Nanobody variants against a DUF1508 domain

The target was a DUF1508 domain-containing protein from Pseudonocardiaceae, possibly a single domain of it. Its modelled site combined a helical face with an adjacent strand and nearby loops.

Target sequence: MAMLVYLHKEEETAASVRYRFHTDGGAERFLVLDKTSETIQPDDGNRDGVFRAAAGKLAKAWLSTHQAPDRLVHQS

Starting nanobody: QLQLVESGGGLVQAGGSMRLSCAASGTLIPATMGWHRQAPGKQRELVAKIYETSTYYDDSVKGRFTISRDNTKNTVYLQMNSLKVEDTAVYYCAAIVSLINGLTYWGQGTQVTVSS

This is the structural model for those sequences.
Amino acid sequence: MAMLVYLHKEEETAASVRYRFHTDGGAERFLVLDKTSETIQPDDGNRDGVFRAAAGKLAKAWLSTHQAPDRLVHQS
Amino acid sequence: QLQLVESGGGLVQAGGSMRLSCAASGTLIPATMGWHRQAPGKQRELVAKIYETSTYYDDSVKGRFTISRDNTKNTVYLQMNSLKVEDTAVYYCAAIVSLINGLTYWGQGTQVTVSS
């Protein structure tokens, strides 16, 4: 079965970016990219497969372009 | 485990050039490597980084600094040309293994001093 994880940018400052992420029909969760330390953390502390999929997609985009896109979709 | 060994710093006159090297050793493979710098009384700032074939430079160094990577030696270089007094800082090599796990390794730093 394919897993789709959607990310939507909620807020961006000079120091950080917050994203809302969720699967189809799943609960909305949040993560933050810290631009200074270059780390990605879940707001709820849960580092499960859904988080890892979302954060991995964001990490690749950030490392490749040094930009935080408005929207991202992970599909596996 | 990842260890970073920096070299190449020192004193140089304004307008001169200098090349920094950072050799990575250990069992971990970093996703990206780069250089940061910290001038006295200032926050550490990103200077340049390289991820696969993509490079990024701070606006203050574009056109003057070049980052490159030798994968056969697991070494990253920072070629610094047209140096200015404002480039004076401690330069740190950084290797990010995982943004998700917050796993970043730092070198001990090398001083670059640009005299007028």
């Amino acid at each position: 079965m394919a897993m789709l994880v959607y990310l939507h940018k909620e807020e961006e400052t000079a120091a950080s970016v917050r994203y809302r992420f969720h699967t189809d029909g799943g609960a909305e969760r949040f993560l933050v990219l810290d631009k200074t330390s270059e780390t990605i953390q879940p707001d709820d502390g849960n580092r499960d497969g859904v988080f890892r999929a979302a954060a991995g997609k964001l990490a690749k985009a950030w490392l490749s372009t040094h930009q935080a896109p408005d929207r991202l979709v992970h599909q596996s | 485990q990842l260890q970073l060994v920096e070299s190449g710093g020192g004193l140089v006159q304004a307008g001169g050039s200098m090349r920094l090297s950072c050799a990575a050793s250990g069992t971990l493979i970093p996703a990206t490597m780069g250089w940061h710098r910290q001038a006295p009384g200032k926050q550490r700032e990103l200077v340049a980084k390289i991820y696969e074939t993509s490079t990024y430079y701070d606006d203050s160094v574009k056109g003057r600094f070049t980052i490159s990577r030798d994968n056969t030696k697991n070494t990253v270089y920072l070629q610094m040309n047209s140096l200015k007094v404002e480039d004076t800082a401690v330069y740190y090599c950084a290797a990010i293994v995982s943004l998700i796990n917050g796993l970043t390794y730092w070198g001990q730093g090398t001083q670059v001093t640009v005299s007028s």

Both chains are numbered sequentially, without an antibody numbering scheme. Every structure and effect described here came from computation rather than measurement.

At the start, the binder's CDR3 lay against target strand residues E38 and I40 and reached helical residues F51, A55 and L63. CDR2 covered the end of that helix, around target S64 and H66, while CDR1 touched target L63. Each candidate was built on the current lead, the best design up to that point, and compared with it.

1. Y56W enlarged a binder CDR2 tyrosine that rested on target H66. The mutant was predicted to bind about as avidly as the starting design, which remained the lead. Tryptophan also lay against H66, so the larger ring apparently added little.

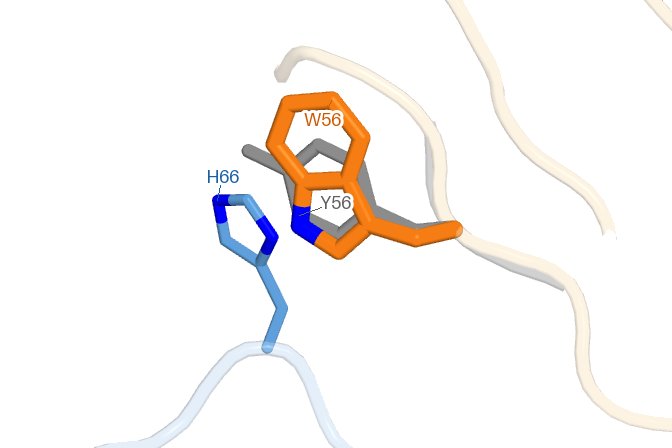
Y56W beside target H66, with the old side chain gray, the new one orange and target residues blue. The close-ups each come from a single predicted structure, whose polar contacts are dashed; the text counts only contacts that most of the models share.

2. L99M replaced a CDR3 leucine that touched target E38, I40 and L63 and formed a backbone-to-backbone hydrogen bond with I40. Introducing it greatly increased predicted affinity, and the candidate became the current lead. Methionine kept these contacts and also reached target A59 and W62. Its longer, flexible chain probably filled the hydrophobic space between strand and helix more completely.

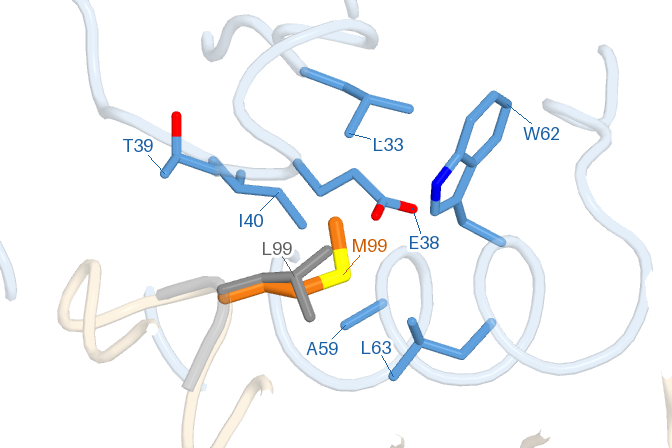
L99M among target E38, I40, A59, W62 and L63.

3. K49N/I100H altered two binder loops. In CDR2, K49 formed a salt bridge with target E38 and lay hydrogen-bonded against H66; in CDR3, I100 touched target F51 and A55 and hydrogen-bonded through its backbone to R47. The modelled complex appeared far less stable than the current lead, and the pair was dropped. The binder could not be placed reliably. Lost charge pairing or a polar ring on a hydrophobic patch could each have contributed.

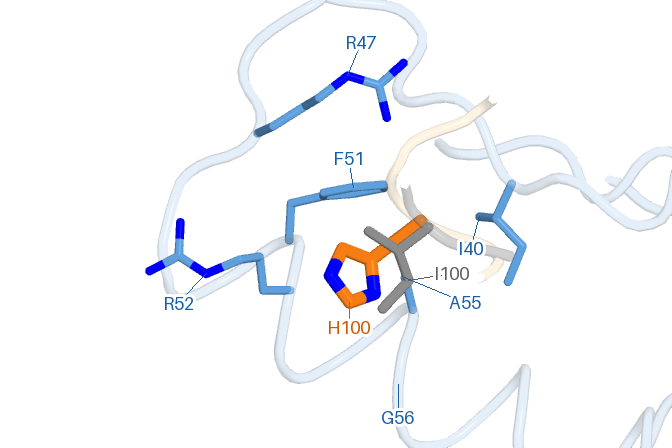
I100H near target R47, F51 and A55.

4. M99N put a short amide in place of the binder methionine lodged among target E38, I40, A59, W62 and L63. The swap was computed to be strongly affinity-reducing and was not kept. No dependable binding geometry emerged, but asparagine was probably too short and polar for this largely nonpolar recess.

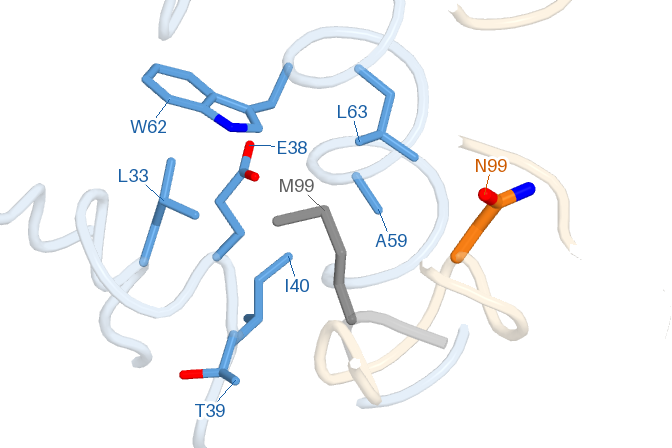
M99N laid onto the earlier design's pose, among target I40, A59, W62 and L63.

5. K49L/S54Y changed the CDR2 lysine that engaged target E38 and H66, along with a serine hydrogen-bonded to the backbone of target S64. The mutant was expected to bind far less avidly than the current lead and was set aside. Its new contacts were too uncertain to describe. Leucine cannot form a salt bridge, and tyrosine may have crowded the helix end, but these effects were not separated.

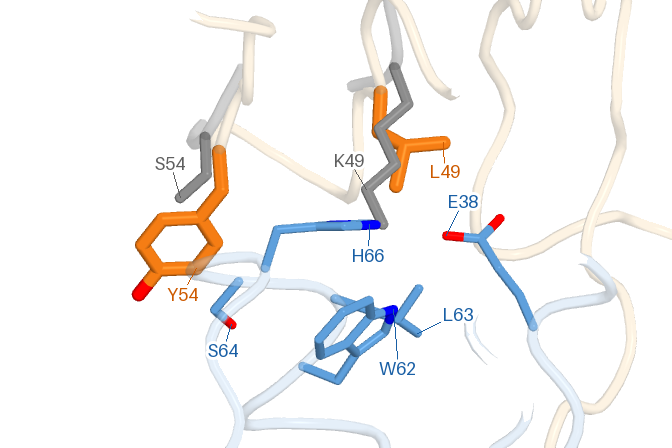
K49L/S54Y near target E38, S64 and H66.

6. N101D gave a negative charge to a CDR3 position whose asparagine hydrogen-bonded to target R52. Introducing it increased predicted affinity, and it was carried forward. The hydrogen bond became a salt bridge, plausibly one way of gaining a firmer hold on the patch formed by target R47 and R52.

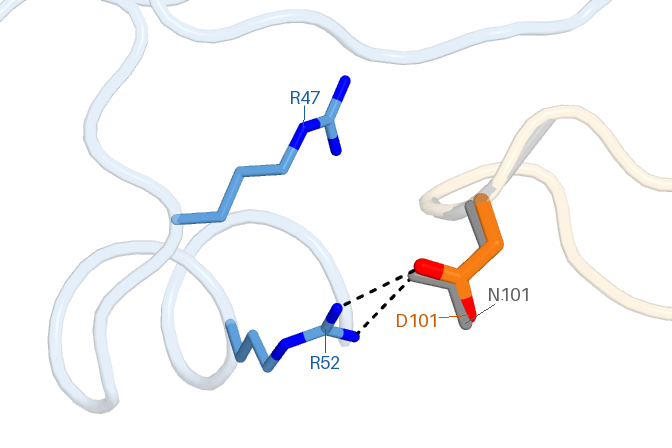
N101D beside target R47 and R52.

7. Y51I/Y56H replaced two CDR2 tyrosines, the first lying across target K60, L63 and S64 and the second against H66. With both swaps, the predicted complex appeared far less stable, so the current lead stood. Binder H56 still met target H66, but I51 touched only L63. Neighboring contacts also shifted, with binder S54 no longer resting on target S64 and I100 moving from F51 to R52. Losing the broad ring at position 51 may have unsettled the fit, although that swap was not tested alone.

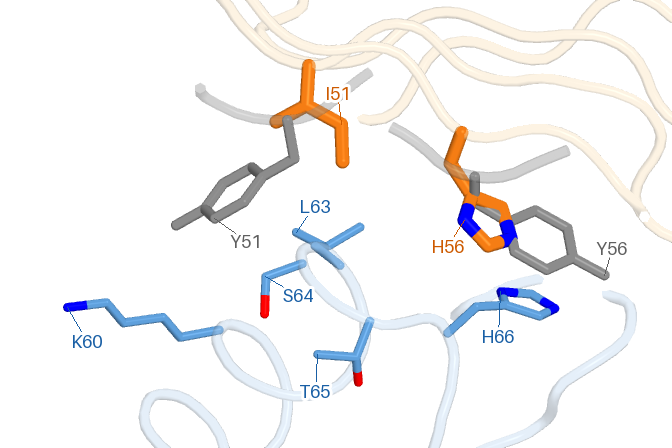
Y51I/Y56H against target K60, L63, S64 and H66.

8. T32A trimmed the CDR1 threonine that touched target L63. The change was predicted to be affinity-enhancing and joined the current lead. Alanine still touched L63, while binder K49 ceased to lie closely against target H66. These contacts did not explain the gain.

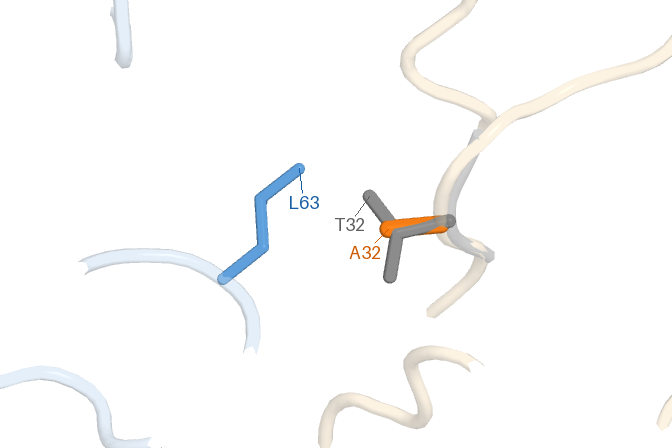
T32A beside target L63.

9. S54N/Y56H exchanged the CDR2 serine bonded to the backbone of target S64 and the tyrosine resting on target H66. The mutant was expected to bind much as the current lead did and was not adopted. Binder N54 touched S64 without the hydrogen bond, and H56 stayed against H66. This tolerance of histidine pointed to Y51I as the likelier source of the loss in candidate 7.

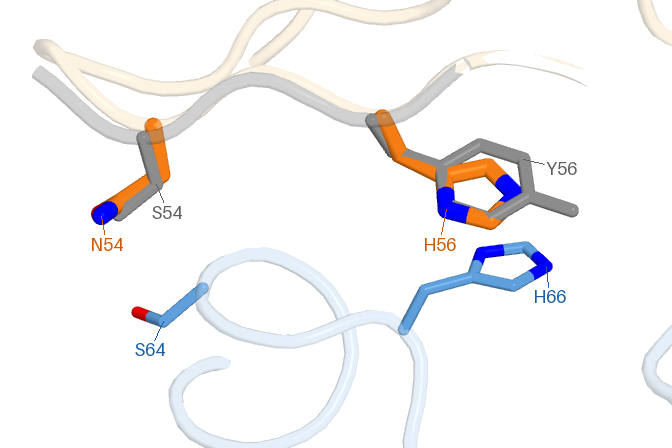
S54N/Y56H beside target S64 and H66.

10. S54D/T104R changed the same serine at target S64, together with a CDR3 threonine that only grazed target S37. Introducing the pair increased computed affinity, and both swaps were kept. Binder D54 hydrogen-bonded to S64, while R104 lay along S37, bonded to the backbone of target T36 and formed a salt bridge with E38. Binder K49 and framework residue L46 also settled against target H66. The added charge pair plausibly helped, but neither swap could be credited alone.

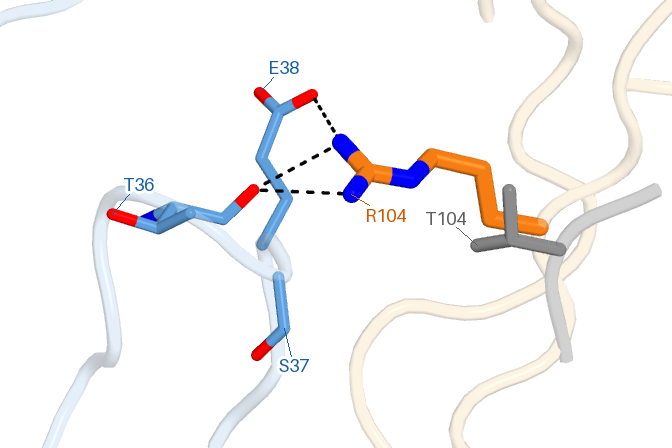
T104R beside target T36, S37 and E38.

11. Y56N removed the CDR2 ring that lay on target H66. The modelled complex appeared about as stable as the current lead, which was retained. Asparagine touched target T65 and H66 and hydrogen-bonded to the backbone of S64, while binder K49 lost its close packing with H66. An aromatic ring seemed dispensable here.

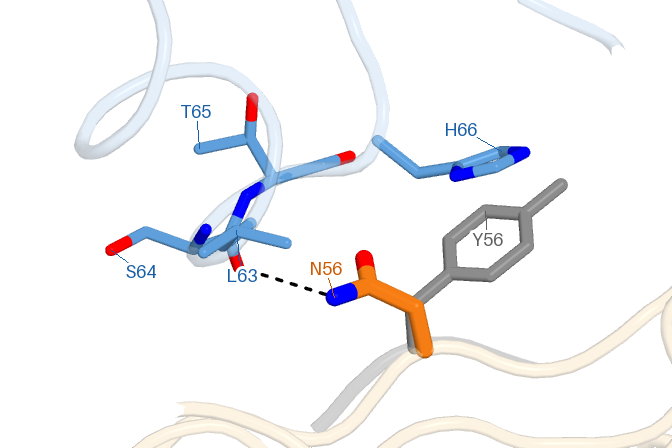
Y56N near target S64, T65 and H66.

12. I100V shortened the CDR3 isoleucine that sat on target F51 and A55. The swap was predicted to be roughly affinity-neutral and was not taken up. Valine preserved both contacts and the backbone hydrogen bond to target R47, suggesting that a smaller branched hydrophobe covered the patch adequately.

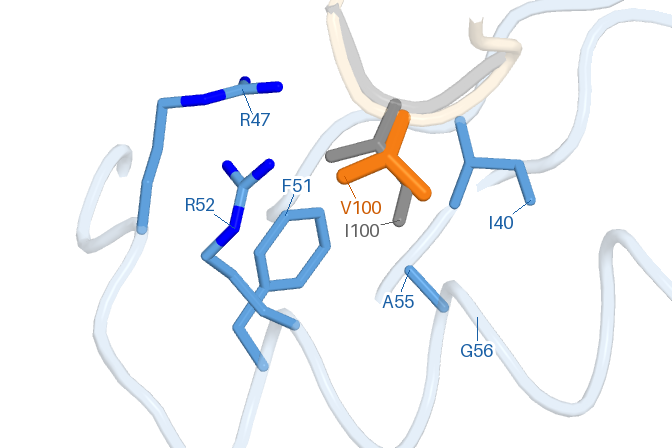
I100V near target R47, F51 and A55.

13. K49Q/D101I neutralized two binder charges, the lysine that engaged target E38 and H66 and the aspartate paired with target R52. The mutant was predicted to bind less avidly than the current lead and was discarded. Glutamine merely brushed target E38, L63 and H66, and isoleucine found no consistent partner. Both salt bridges had gone, and this candidate could not show which loss mattered more.

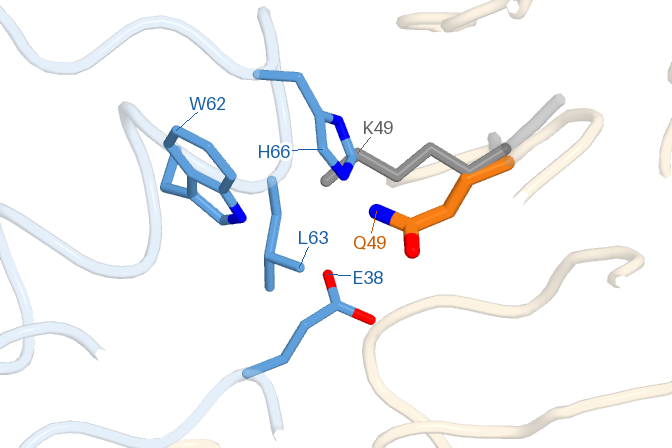
K49Q among target E38, L63 and H66.

14. R104K replaced the CDR3 arginine that contacted target T36, S37 and E38. Introducing lysine left predicted affinity essentially unchanged, and arginine stayed. Only the salt bridge with E38 survived, which suggested that the positive charge counted for more than arginine's other contacts.

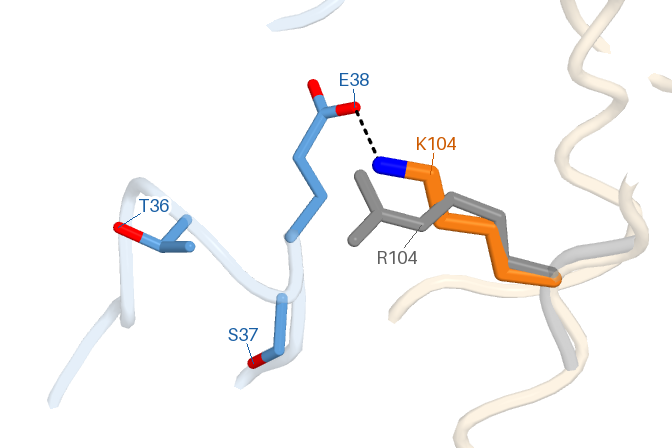
R104K beside target T36, S37 and E38.

15. K49D/G102L reversed the binder charge facing target E38 and H66 and enlarged a CDR3 glycine that scarcely reached target T39. The computed complex appeared far less stable than the current lead, and neither swap was kept. Binder D49 still engaged H66 but brought a negative charge close to E38. Binder L102 met target T39 and Q41, while R104 shifted from T36 and S37 to the backbone of E38. Repulsion was a likely cause, though losing glycine's flexibility may also have mattered.

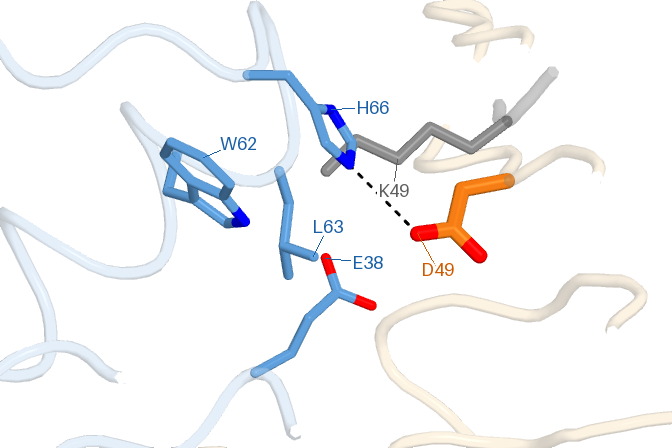
K49D near target E38 and H66.

16. M99L restored leucine where the binder methionine touched target E38, I40, A59, W62 and L63. The change was predicted to be affinity-reducing, so methionine remained. Leucine held the backbone hydrogen bond and every partner except W62. Together with candidate 2, this suggested that reaching the tryptophan underlay methionine's advantage.

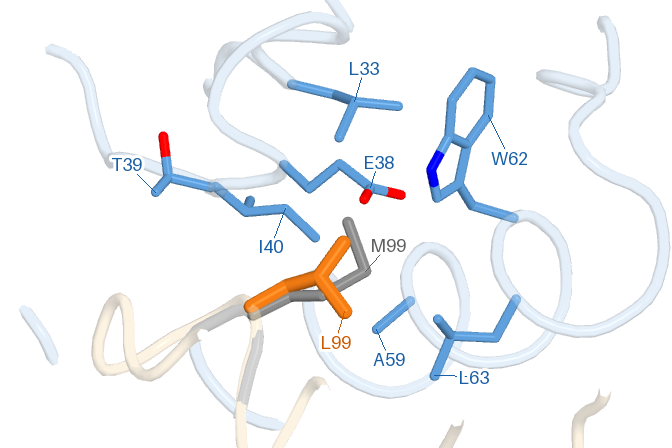
M99L among target E38, I40, A59, W62 and L63.

17. D54N/I96F changed the CDR2 aspartate hydrogen-bonded to target S64 and a CDR3 isoleucine lying against target E38. The mutant was expected to bind far less avidly than the current lead and was dropped. Binder N54 touched S64 without the bond, while F96 reached both E38 and L63. Since asparagine had been tolerated in candidate 9, crowding by phenylalanine was plausible, but loss of the aspartate could have shared the cost.

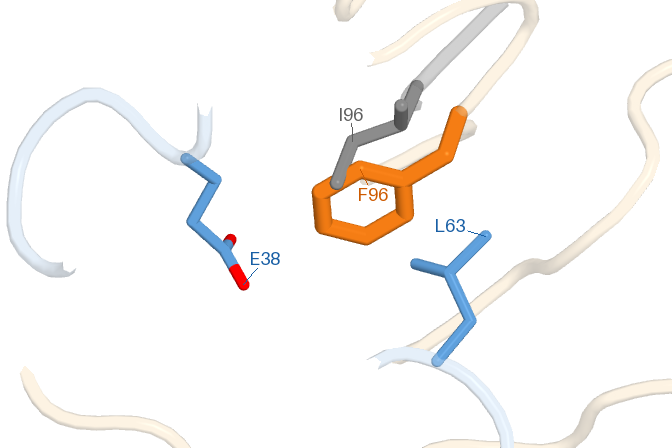
I96F beside target E38 and L63.

18. D101Y replaced the CDR3 aspartate that formed a salt bridge with target R52. Introducing tyrosine left computed affinity about the same, and the current lead was unchanged. The ring lay against target R47 instead, and binder I100 lost its backbone hydrogen bond to that residue. Packing against the arginine may have offset the lost polar contacts.

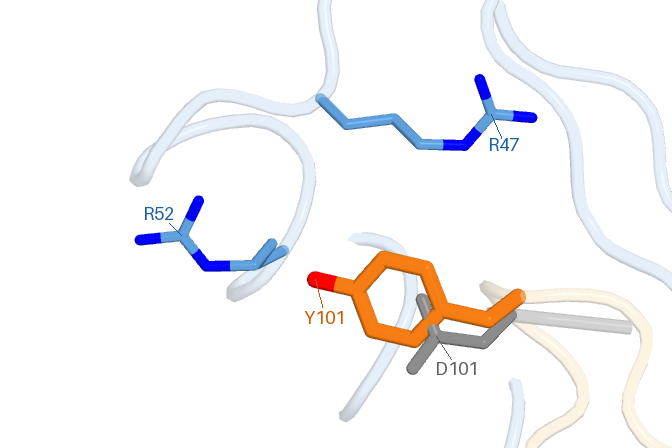
D101Y beside target R47 and R52.

19. D101W put a larger ring in place of the same aspartate paired with target R52. The predicted complex appeared about as stable as the current lead, which kept its aspartate. Tryptophan also rested on target R47, again suggesting that an aromatic face could stand in for the salt bridge.

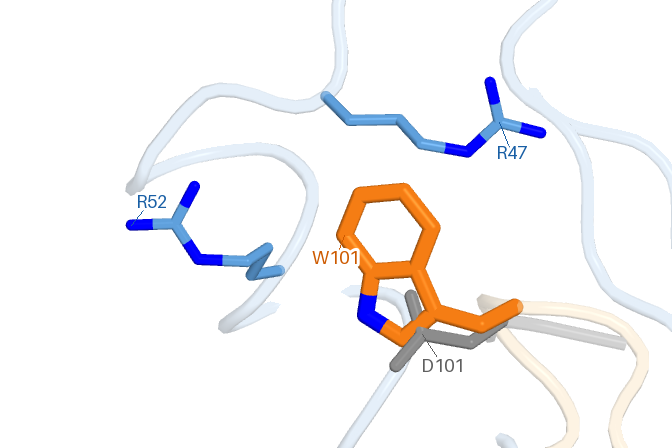
D101W beside target R47 and R52.

The best design overall was candidate 10, which carried T32A/S54D/L99M/N101D/T104R. It was predicted to bind far more strongly than the starting nanobody, and its interface was modelled with confidence.

Final nanobody: QLQLVESGGGLVQAGGSMRLSCAASGTLIPAAMGWHRQAPGKQRELVAKIYETDTYYDDSVKGRFTISRDNTKNTVYLQMNSLKVEDTAVYYCAAIVSMIDGLRYWGQGTQVTVSS

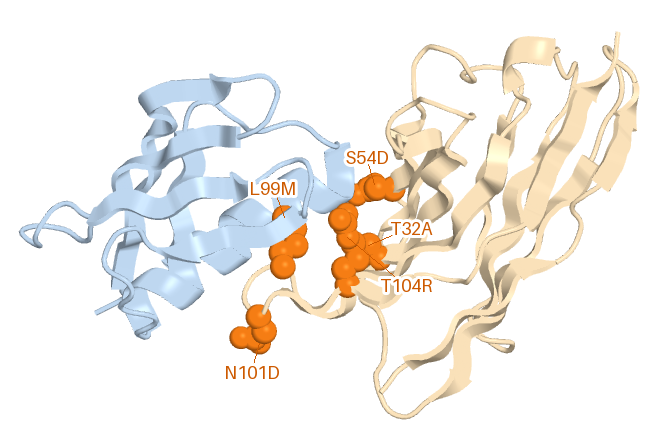
The whole final complex, with the target pale blue, the binder pale orange and side chains that differ from the start as orange spheres.

The predictions favored a hydrophobic center with complementary charges around it. At binder position 99, methionine served best, spanning target I40 to W62 while its backbone bonded to the strand. Isoleucine or valine at 100 covered target F51 and A55. Against target L63, alanine was preferred to threonine at 32, and tyrosine at 51 and isoleucine at 96 seemed worth preserving, although they were changed only in pairs.

Around that center, the predictions favored positive side chains facing target E38: lysine at binder position 49 and arginine or lysine at 104. Every candidate lacking K49 fared worse, though each carried a second swap. Position 101 accepted either aspartate for target R52 or an aromatic ring for R47. Aspartate at 54, bonded to target S64, was favored in company with R104, while position 56 tolerated both rings and a small amide. The clearest thing to avoid was a short polar residue at 99. The paired swaps also argued against removing or reversing the charge at 49, losing the ring at 51 and adding bulk at 96.